# Shaping a nanobody against a strand surface of Cu-Zn superoxide dismutase

A surface made mostly of β-strands poses a particular chemical problem. Its exposed backbone groups need well-aligned hydrogen-bond partners, while the side chains between them, here a mix of threonines, methionines and charged residues, have to be accommodated at the same time. The target is the Cu-Zn superoxide dismutase from Sphingomonadaceae, possibly one domain of it, and the binder is a nanobody. All complexes here are models, and the binding outcomes are predicted from them rather than measured.

Target sequence: MFKISFAATSLLFVGCAFGAPALAHEHHHGGKAIADIVDGQGQTKGQAILTQHKDGIHVDVKAVGLPAGVHAVHIHTTGTCTGPDFTSAGGHWNPGKKQHGHDNPAGAHKGDMPNMTVGADGTGMLTTTVKGATLKGGSEPLFDADGAAIVVHAAADDYKTDPTGNAGGRLGCGIVKAE

Starting nanobody: QVQLVESGGGLVQAGGSLRLSCAVSGRTSSDFALGWFRQAPGKEREFVATIVLSDGMTLYADSVKGRFTISRDTAKNMVFLQMNSLKIEDTALYYCAVLNYGRGSTVNSESSYDYWGQGTQVTVSS

Folding the sequences together gives this model.
């Protein structure tokens, strides 16, 4: 006679209910990158440290010897810092093909970051998270064929005006290098 | 809740040294910055130094550069302020404070810090 005893088994159903989106999520190993920031004459003006986390890239920027005031800081799409104007770094890192600015309804660039305040002694430090970004791997890594650069600008970012936030000239540039 | 405990304050002669400690509890990660601030009687609280725990990046107030050193023990979520060549004007109540990562923060502004300790007194005598 057949043992039809299946199976009912059944089970299980749901265990499968776990077809959980979590299985689609890919975690990247921690990574670190450094950019040594120089001005158009090659003088050291700071350092950025980029660290891979689950929520994105944590970016810490330190400035020295810059004019007091508010300076825009961005991740740029090309890992080249040819002085004195640093146009070689290209535009803001923008894999999503959006407009500039977190206050722009059509924004933001992935490379758009908050302003850094530099004090009267010429120093400042910014900490921020580039949410959802990866240094390597994933769909839109920072380290693609062109590399990346950190650029410190002469003026503040207005957070809304495409393509640059009216940030002015490029005072400092640092090539992002994997550590 | 995040809790901050400063220790190591006291009375010291000018030219002497002290080491302050700040222990951070109520967190399971080290992805934050820790700053030291100080307040002398009758003055506003002022920035002294900051360290990012994950990468060791530091910023110092100009008045303490070369005399004070901030350092970290990320395994214990502790930060230290070594104060050398102390001056009478270093007399103050010293606070530690925690800045969490977020959209972006200037680390030398007290408004950027989310949690504060009760402070430890440093008194420098002649």
């Amino acid at each position: 006679m057949f043992k039809i005893s299946f199976a009912a088994t059944s089970l299980l159903f749901v265990g499968c209910a776990f077809g959980a989106p979590a299985l689609a999520h890919e975690h990247h190993h921690g990574g670190k990158a450094i950019a040594d920031i120089v001005d158009g004459q090659g003088q050291t003006k700071g350092q950025a440290i980029l660290t891979q986390h689950k929520d994105g890239i944590h970016v810490d920027v330190k400035a020295v010897g810059l004019p007091a005031g508010v300076h825009a800081v961005h991740i740029h799409t090309t890992g080249t810092c040819t002085g004195p104007d640093f146009t070689s770094a290209g535009g803001h890192w923008n894999p999503g093909k959006k407009q500039h600015g977190h206050d722009n309804p059509a924004g933001a660039h992935k490379g758009d970051m908050p302003n850094m305040t530099v004090g009267a002694d010429g120093t400042g430090m910014l900490t921020t998270t580039v949410k959802g970004a990866t240094l390597k791997g994933g769909s839109e890594p920072l380290f693609d064929a062109d590399g990346a650069a950190i650029v410190v600008h002469a003026a503040a970012d207005d957070y809304k005006t495409d393509p640059t936030g009216n940030a002015g000239g490029r005072l400092g540039c640092g090539i992002v290098k994997a550590e | 809740q995040v809790q901050l405990v400063e220790s190591g304050g006291g009375l010291v002669q000018a030219g002497g040294s002290l080491r302050l400690s700040c222990a951070v509890s109520g967190r399971t990660s080290s992805d934050f910055a820790l700053g030291w601030f100080r307040q002398a009687p009758g003055k506003e609280r002022e920035f002294v130094a900051t360290i990012v725990l994950s990468d060791g990046m530091t910023l110092y107030a100009d008045s303490v550069k070369g005399r004070f050193t901030i350092s970290r023990d990320t395994a214990k979520n502790m930060v230290f302020l070594q104060m050398n060549s102390l001056k009478i004007e270093d007399t103050a109540l010293y606070y530690c404070a925690v800045l969490n990562y977020g959209r972006g923060s200037t680390v030398n502004s007290e408004s950027s810090y989310d949690y504060w300790g009760q402070g430890t007194q440093v008194t420098v005598s002649s």

Numbering runs sequentially along each chain and follows no antibody scheme.

In the starting design, CDR3 runs alongside a target strand, with binder S105 and V107 hydrogen bonding backbone to backbone with target T127 and M125. Binder Y101 lies against target H58, D60 and T127 and hydrogen bonds to D60. From CDR2, M57 and L59 cover a neighboring patch that includes target I49 and M125. Each candidate is made from the current lead and compared with it.

## 1. Candidate T106->S/V107->T

With T106->S/V107->T in CDR3, the modelled interaction gets stronger. Binder T106 only grazed target T117 and M125, whereas serine settles against T117 and hydrogen bonds to its backbone. T107 keeps valine's backbone pairing and contact with target M125 and also reaches T127. Nearby, binder N108 gains hydrogen bonds to the backbone of target T117 and T123, although binder Y101 loses its packing against D60.

Shedding a methyl at 106 may let the hydroxyl approach the target backbone, but the effects of the two changes cannot be separated. Both are carried forward.

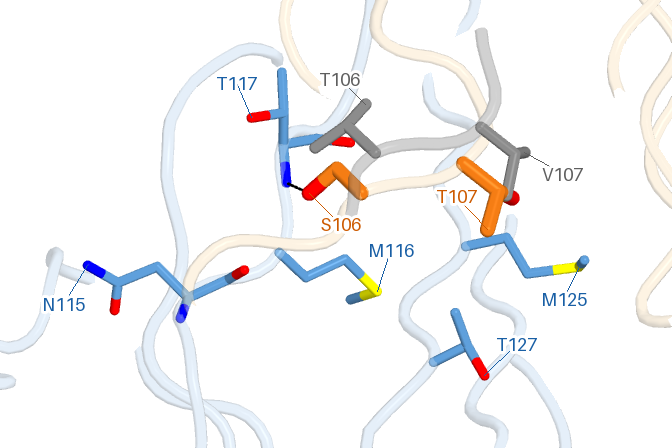
T106->S/V107->T near target T117, M125 and T127, with old side chains in gray, new ones in orange and target residues in blue. Here and below, any dashes link polar atoms that lie close in one sampled model; the description keeps to bonds found in a majority of the models.

## 2. Candidate A33->P

A33->P, in CDR1, ranks worse. Proline makes fuller contact with target T127 than alanine did, and binder L99 also comes against that threonine. However, binder N108 loses its hydrogen bonds to the backbone of target T117 and M125. In this setting the extra packing apparently fails to pay for the lost polar contacts, and the lead keeps alanine.

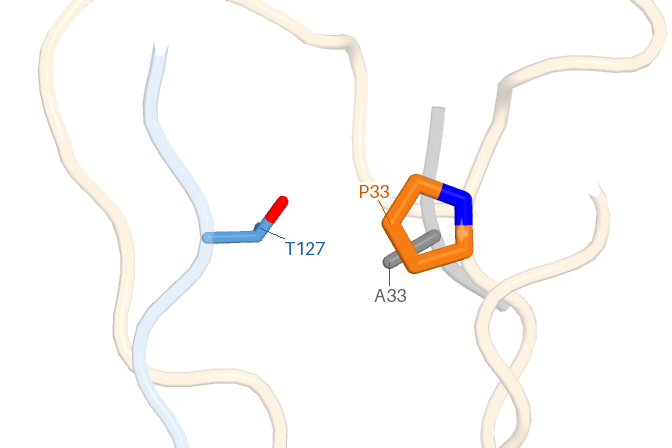
A33->P beside target T127.

## 3. Candidate S106->V

The CDR3 change S106->V is computed to be strongly unfavorable. Valine has no hydroxyl to replace serine's hydrogen bond to the target T117 backbone. The nanobody adopts a different pose, in which the backbone of V106 bonds to target T128 instead. This suggests that a polar group at 106 helps hold the loop in register. Serine stays.

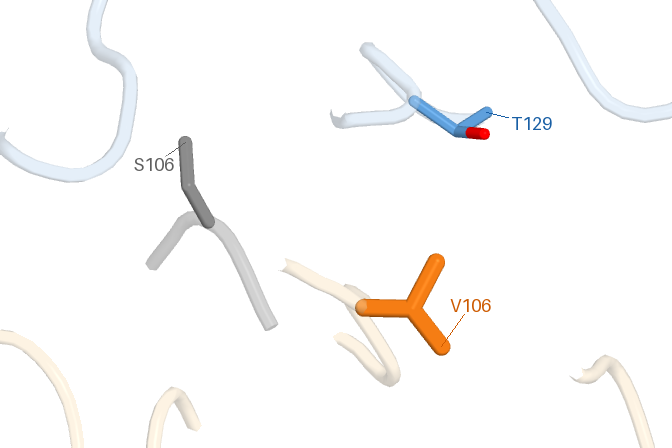
S106->V near target T129, with the old binder superimposed on the new pose.

## 4. Candidate M57->W/N108->W

Predicted binding is much weaker with M57->W/N108->W, and the model finds no reliable placement for the nanobody. In the lead, the flexible M57 of CDR2 spreads over target I49, D60, V61, K62 and M125, while N108 of CDR3 bonds to the backbone of T117, T123 and M125. A rigid indole plausibly suits neither role, though either change could be responsible. Both are dropped.

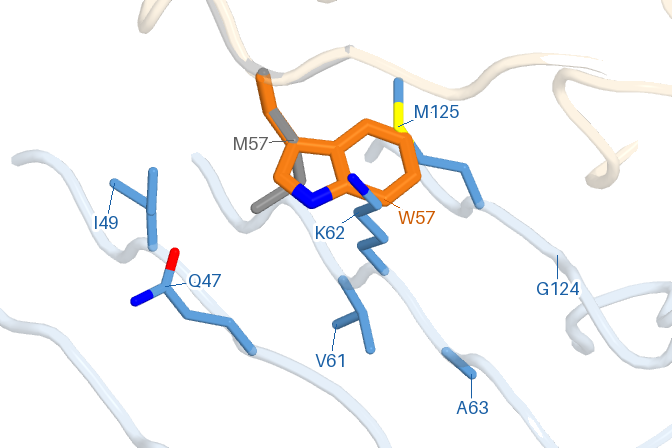
M57->W among target I49, V61, K62 and M125, with the variant overlaid on the earlier design's pose.

## 5. Candidate L53->W/R103->Y

L53->W/R103->Y is predicted to destabilize the complex substantially. Binder position 53, in CDR2, has no persistent target contact with either side chain. In CDR3, binder R103 formed a salt bridge with target D103, which tyrosine trades for contact with target P114. Binder T107 also loses its contact with T127. The lost charge pair is a reasonable suspect, but tryptophan could be disturbing CDR2 indirectly. The lead is unchanged.

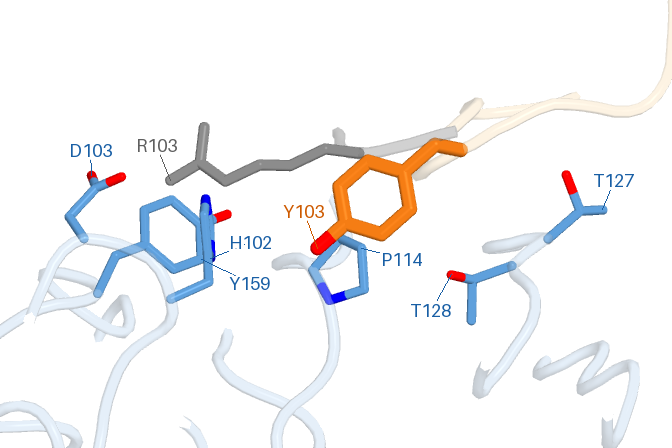
R103->Y with target D103 and P114 nearby.

## 6. Candidate S105->G/S106->N

The CDR3 pair S105->G/S106->N ranks better. Glycine preserves the backbone pairing with target T127, which needs no side chain. Asparagine keeps a hydrogen bond to the target T117 backbone, extends to that of N115, and lies against M116 as well as T117. Elsewhere, binder L99 gains contact with T127 and binder N108 loses its bond to T123.

The longer reach of the amide could be helping, as could the conformational freedom of glycine. This candidate becomes the current lead.

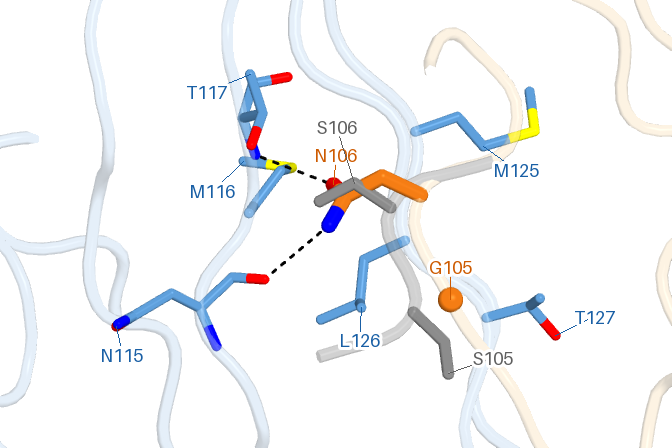
S105->G/S106->N alongside target N115, M116, T117 and T127.

## 7. Candidate N106->S

When N106->S restores serine, predicted binding is stronger. The shorter side chain gives up target N115 but hydrogen bonds to the backbone of both T117 and M125, still touching M116 and T117. It may help by bridging the two target segments.

This candidate is kept, and it differs from candidate 1 only by S105->G. Glycine therefore earns credit for the improvement between them, and asparagine was not needed for it.

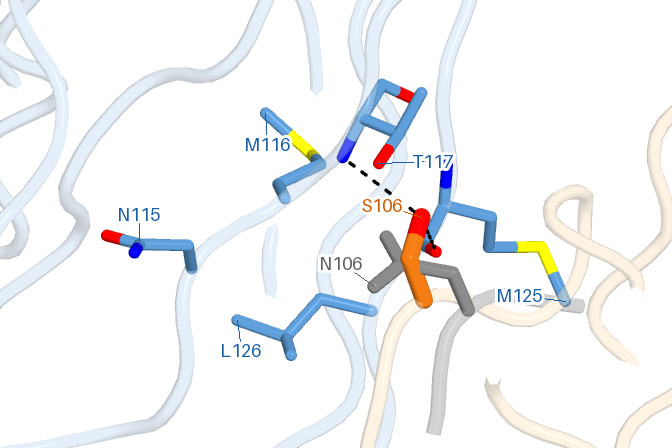
N106->S among target N115, M116, T117 and M125.

## 8. Candidate S29->F/A33->P

Together, the CDR1 changes S29->F/A33->P are predicted to stabilize the complex. Position 29 has no lasting target contact before or after, and P33 again rests on target T127. Binder Y101 gains contact with target T128 and backbone pairing with T129, and framework K65 forms a salt bridge with target D121. In exchange, binder S106 loses its packing against T117, and N108 lets go of G124 and M125.

Proline alone was unfavorable in candidate 2. The difference could come from F29 reshaping CDR1, from the glycine now at 105, or from both; the contacts do not settle it. Both changes join the lead.

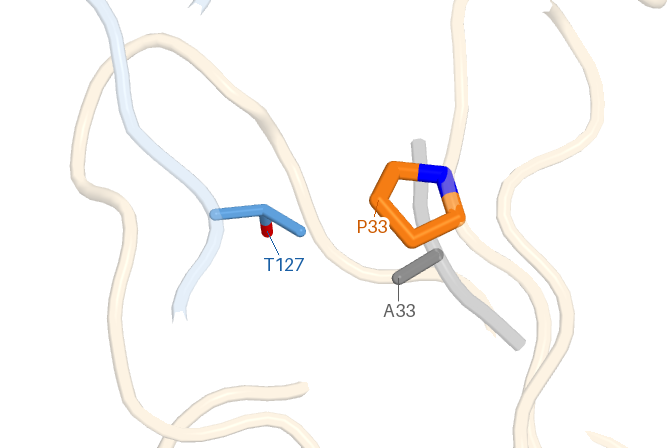
A33->P against target T127.

## 9. Candidate G104->R/G105->N

The modelled interaction gets much weaker with G104->R/G105->N, leaving no dependable pose. In the lead, binder G104 skims target P114, T127 and T128, and G105 pairs with the T127 backbone. Side chains here may crowd the target or restrict the bend of CDR3. Both glycines are retained.

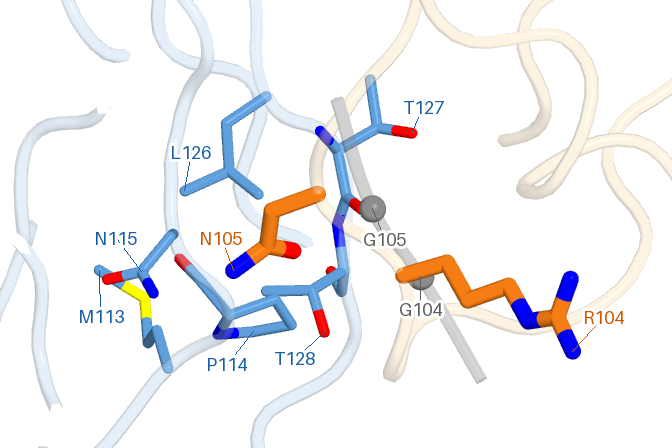
G104->R/G105->N near target P114, T127 and T128, with the variant placed on the earlier design's pose.

## 10. Candidate D31->S/N108->H

D31->S/N108->H ranks far worse, and its docking is uncertain. Binder D31, in CDR1, only brushed target H53, whereas N108 hydrogen bonded to the T117 backbone. Histidine is polar, but its ring may not reproduce the amide's geometry. A contribution from the lost aspartate cannot be excluded, and neither change is kept.

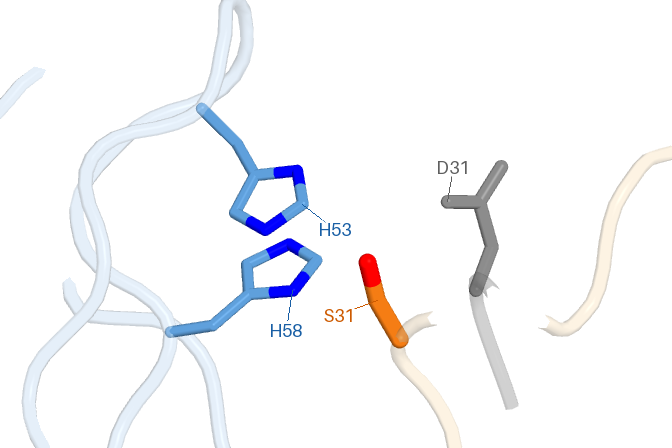
D31->S near target H53 and H58, with the variant overlaid on the earlier design's pose.

## 11. Candidate L99->R

L99->R, at the base of CDR3, is computed to be highly unfavorable. Leucine made only slight contact with target T127, while arginine hydrogen bonds to both its side chain and its backbone. Binder Y101, however, loses its hydrogen bond to target D60 and its packing against D60 and T127. Arginine seems to win its new bonds by displacing a more valuable neighbor, so leucine remains.

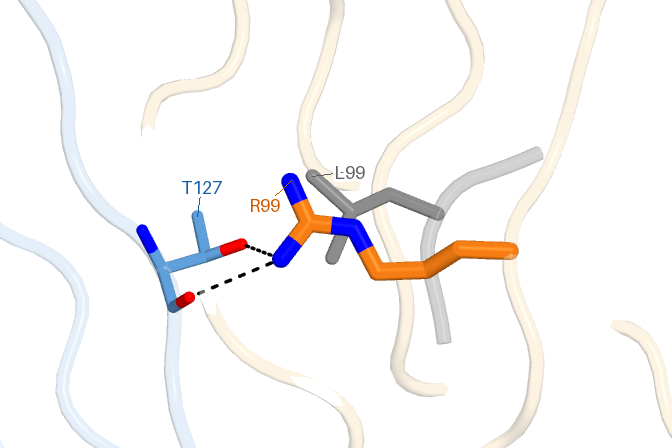
L99->R next to target T127.

## 12. Candidate T58->Y/G105->S

With T58->Y/G105->S, predicted binding is far weaker. The backbone bonds of both positions survive, from 58 in CDR2 to target K62 and from 105 to T127. The difference appears at binder S106, which loses the target M125 backbone and bonds to that of N115. Serine at 105 may shift its neighbor, consistent with the earlier preference for glycine, though tyrosine could contribute. The lead stands.

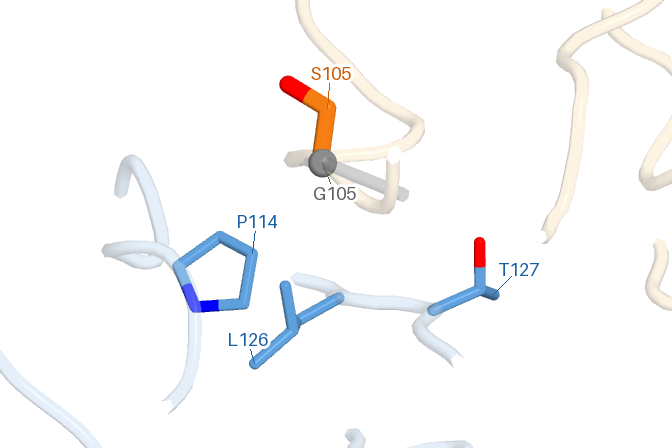
G105->S near target P114, L126 and T127.

## 13. Candidate G105->L/S106->R

G105->L/S106->R is predicted to destabilize the complex severely, and no convincing pose emerges. These changes put bulky side chains where binder G105 lay along target T127 and S106 bridged the backbones of T117 and M125. There is probably too little room, although the two effects cannot be told apart. Neither is carried forward.

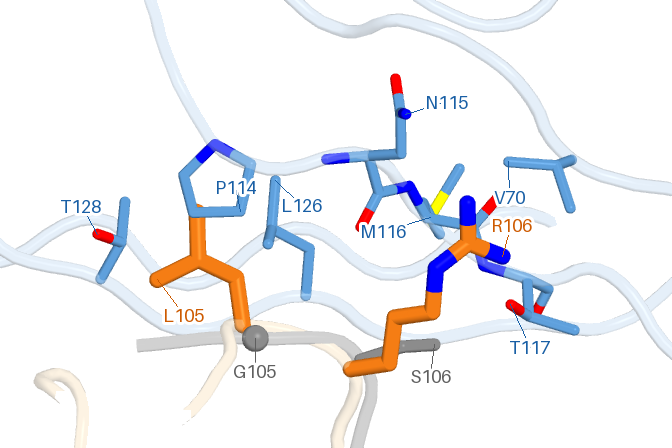
G105->L/S106->R among target P114, M116, T117 and L126, with the variant superimposed on the earlier design's pose.

## 14. Candidate G105->A

The single change G105->A ranks far worse. Alanine keeps the backbone pairing with target T127, but binder S106 loses its hydrogen bond to M125, as it did in candidate 12. One added methyl is enough, which suggests that the loop needs either the close approach or the backbone angles that glycine allows. Glycine stays.

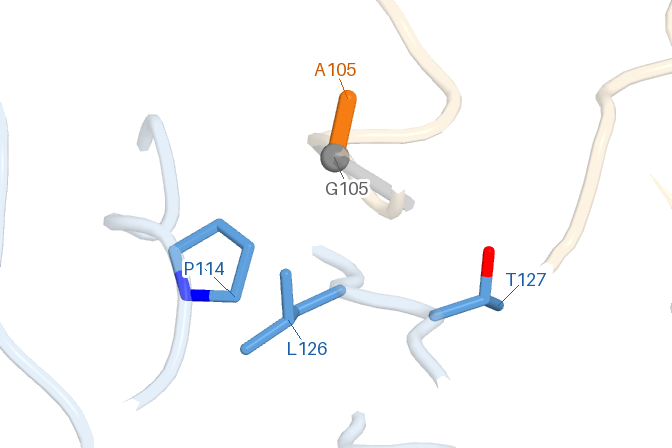
G105->A beside target P114, L126 and T127.

## 15. Candidate T107->D/N108->F

For T107->D/N108->F, the modelled interaction is much weaker and the nanobody has no well-defined position. Binder T107 paired with the target M125 backbone and lay against M125 and T127. Aspartate would put a charge beside that methionine, and phenylalanine cannot supply the side-chain hydrogen bond that N108 offered to T117. Either could be costly, and both are discarded.

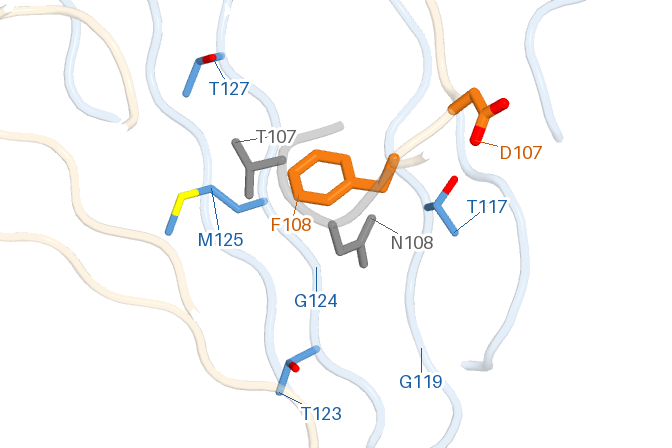
T107->D/N108->F near target T117, M125 and T127, with the variant placed on the earlier design's pose.

## What this target wants from a binder

Candidate 8 is the best design overall. It carries S29->F/A33->P/S105->G/T106->S/V107->T, ranks far better than the start, and has a confidently predicted interface.

Final nanobody: QVQLVESGGGLVQAGGSLRLSCAVSGRTFSDFPLGWFRQAPGKEREFVATIVLSDGMTLYADSVKGRFTISRDTAKNMVFLQMNSLKIEDTALYYCAVLNYGRGGSTNSESSYDYWGQGTQVTVSS

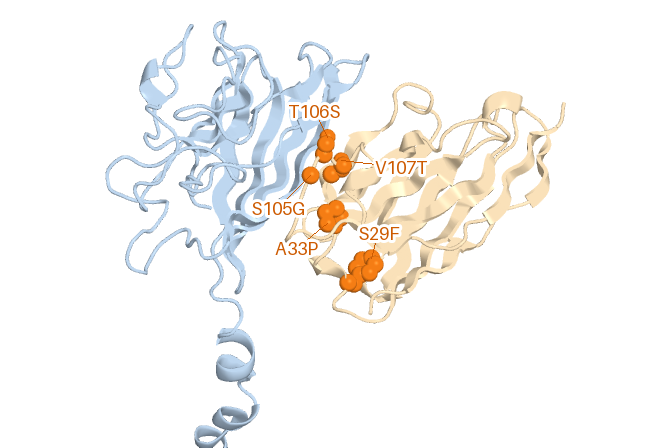
The whole final complex, with the target in pale blue, the binder in pale orange and side chains that differ from the start as orange spheres.

The predictions favor a CDR3 that pairs backbone to backbone with target M125, T127 and T129, through binder positions 107, 105 and 101. The clearest preferences are glycine at 105 and a small polar serine at 106, which reaches the backbones of target T117 and M125. An uncharged threonine fits at 107, as does asparagine at 108, though replacements there were tried only alongside other changes.

Around this core, the favored design keeps binder Y101 bonded to target D60, with the nonpolar L99 nearby. Binder M57 and L59 cover target M125, and binder K65 pairs with target D121. Proline at 33 is supported only in the company of F29 and G105.

The predictions argue against a side chain at 105, valine at 106, and bulky additions along the 104–108 stretch. They also argue against arginine at 99, where new hydrogen bonds come at the expense of the Y101 contacts.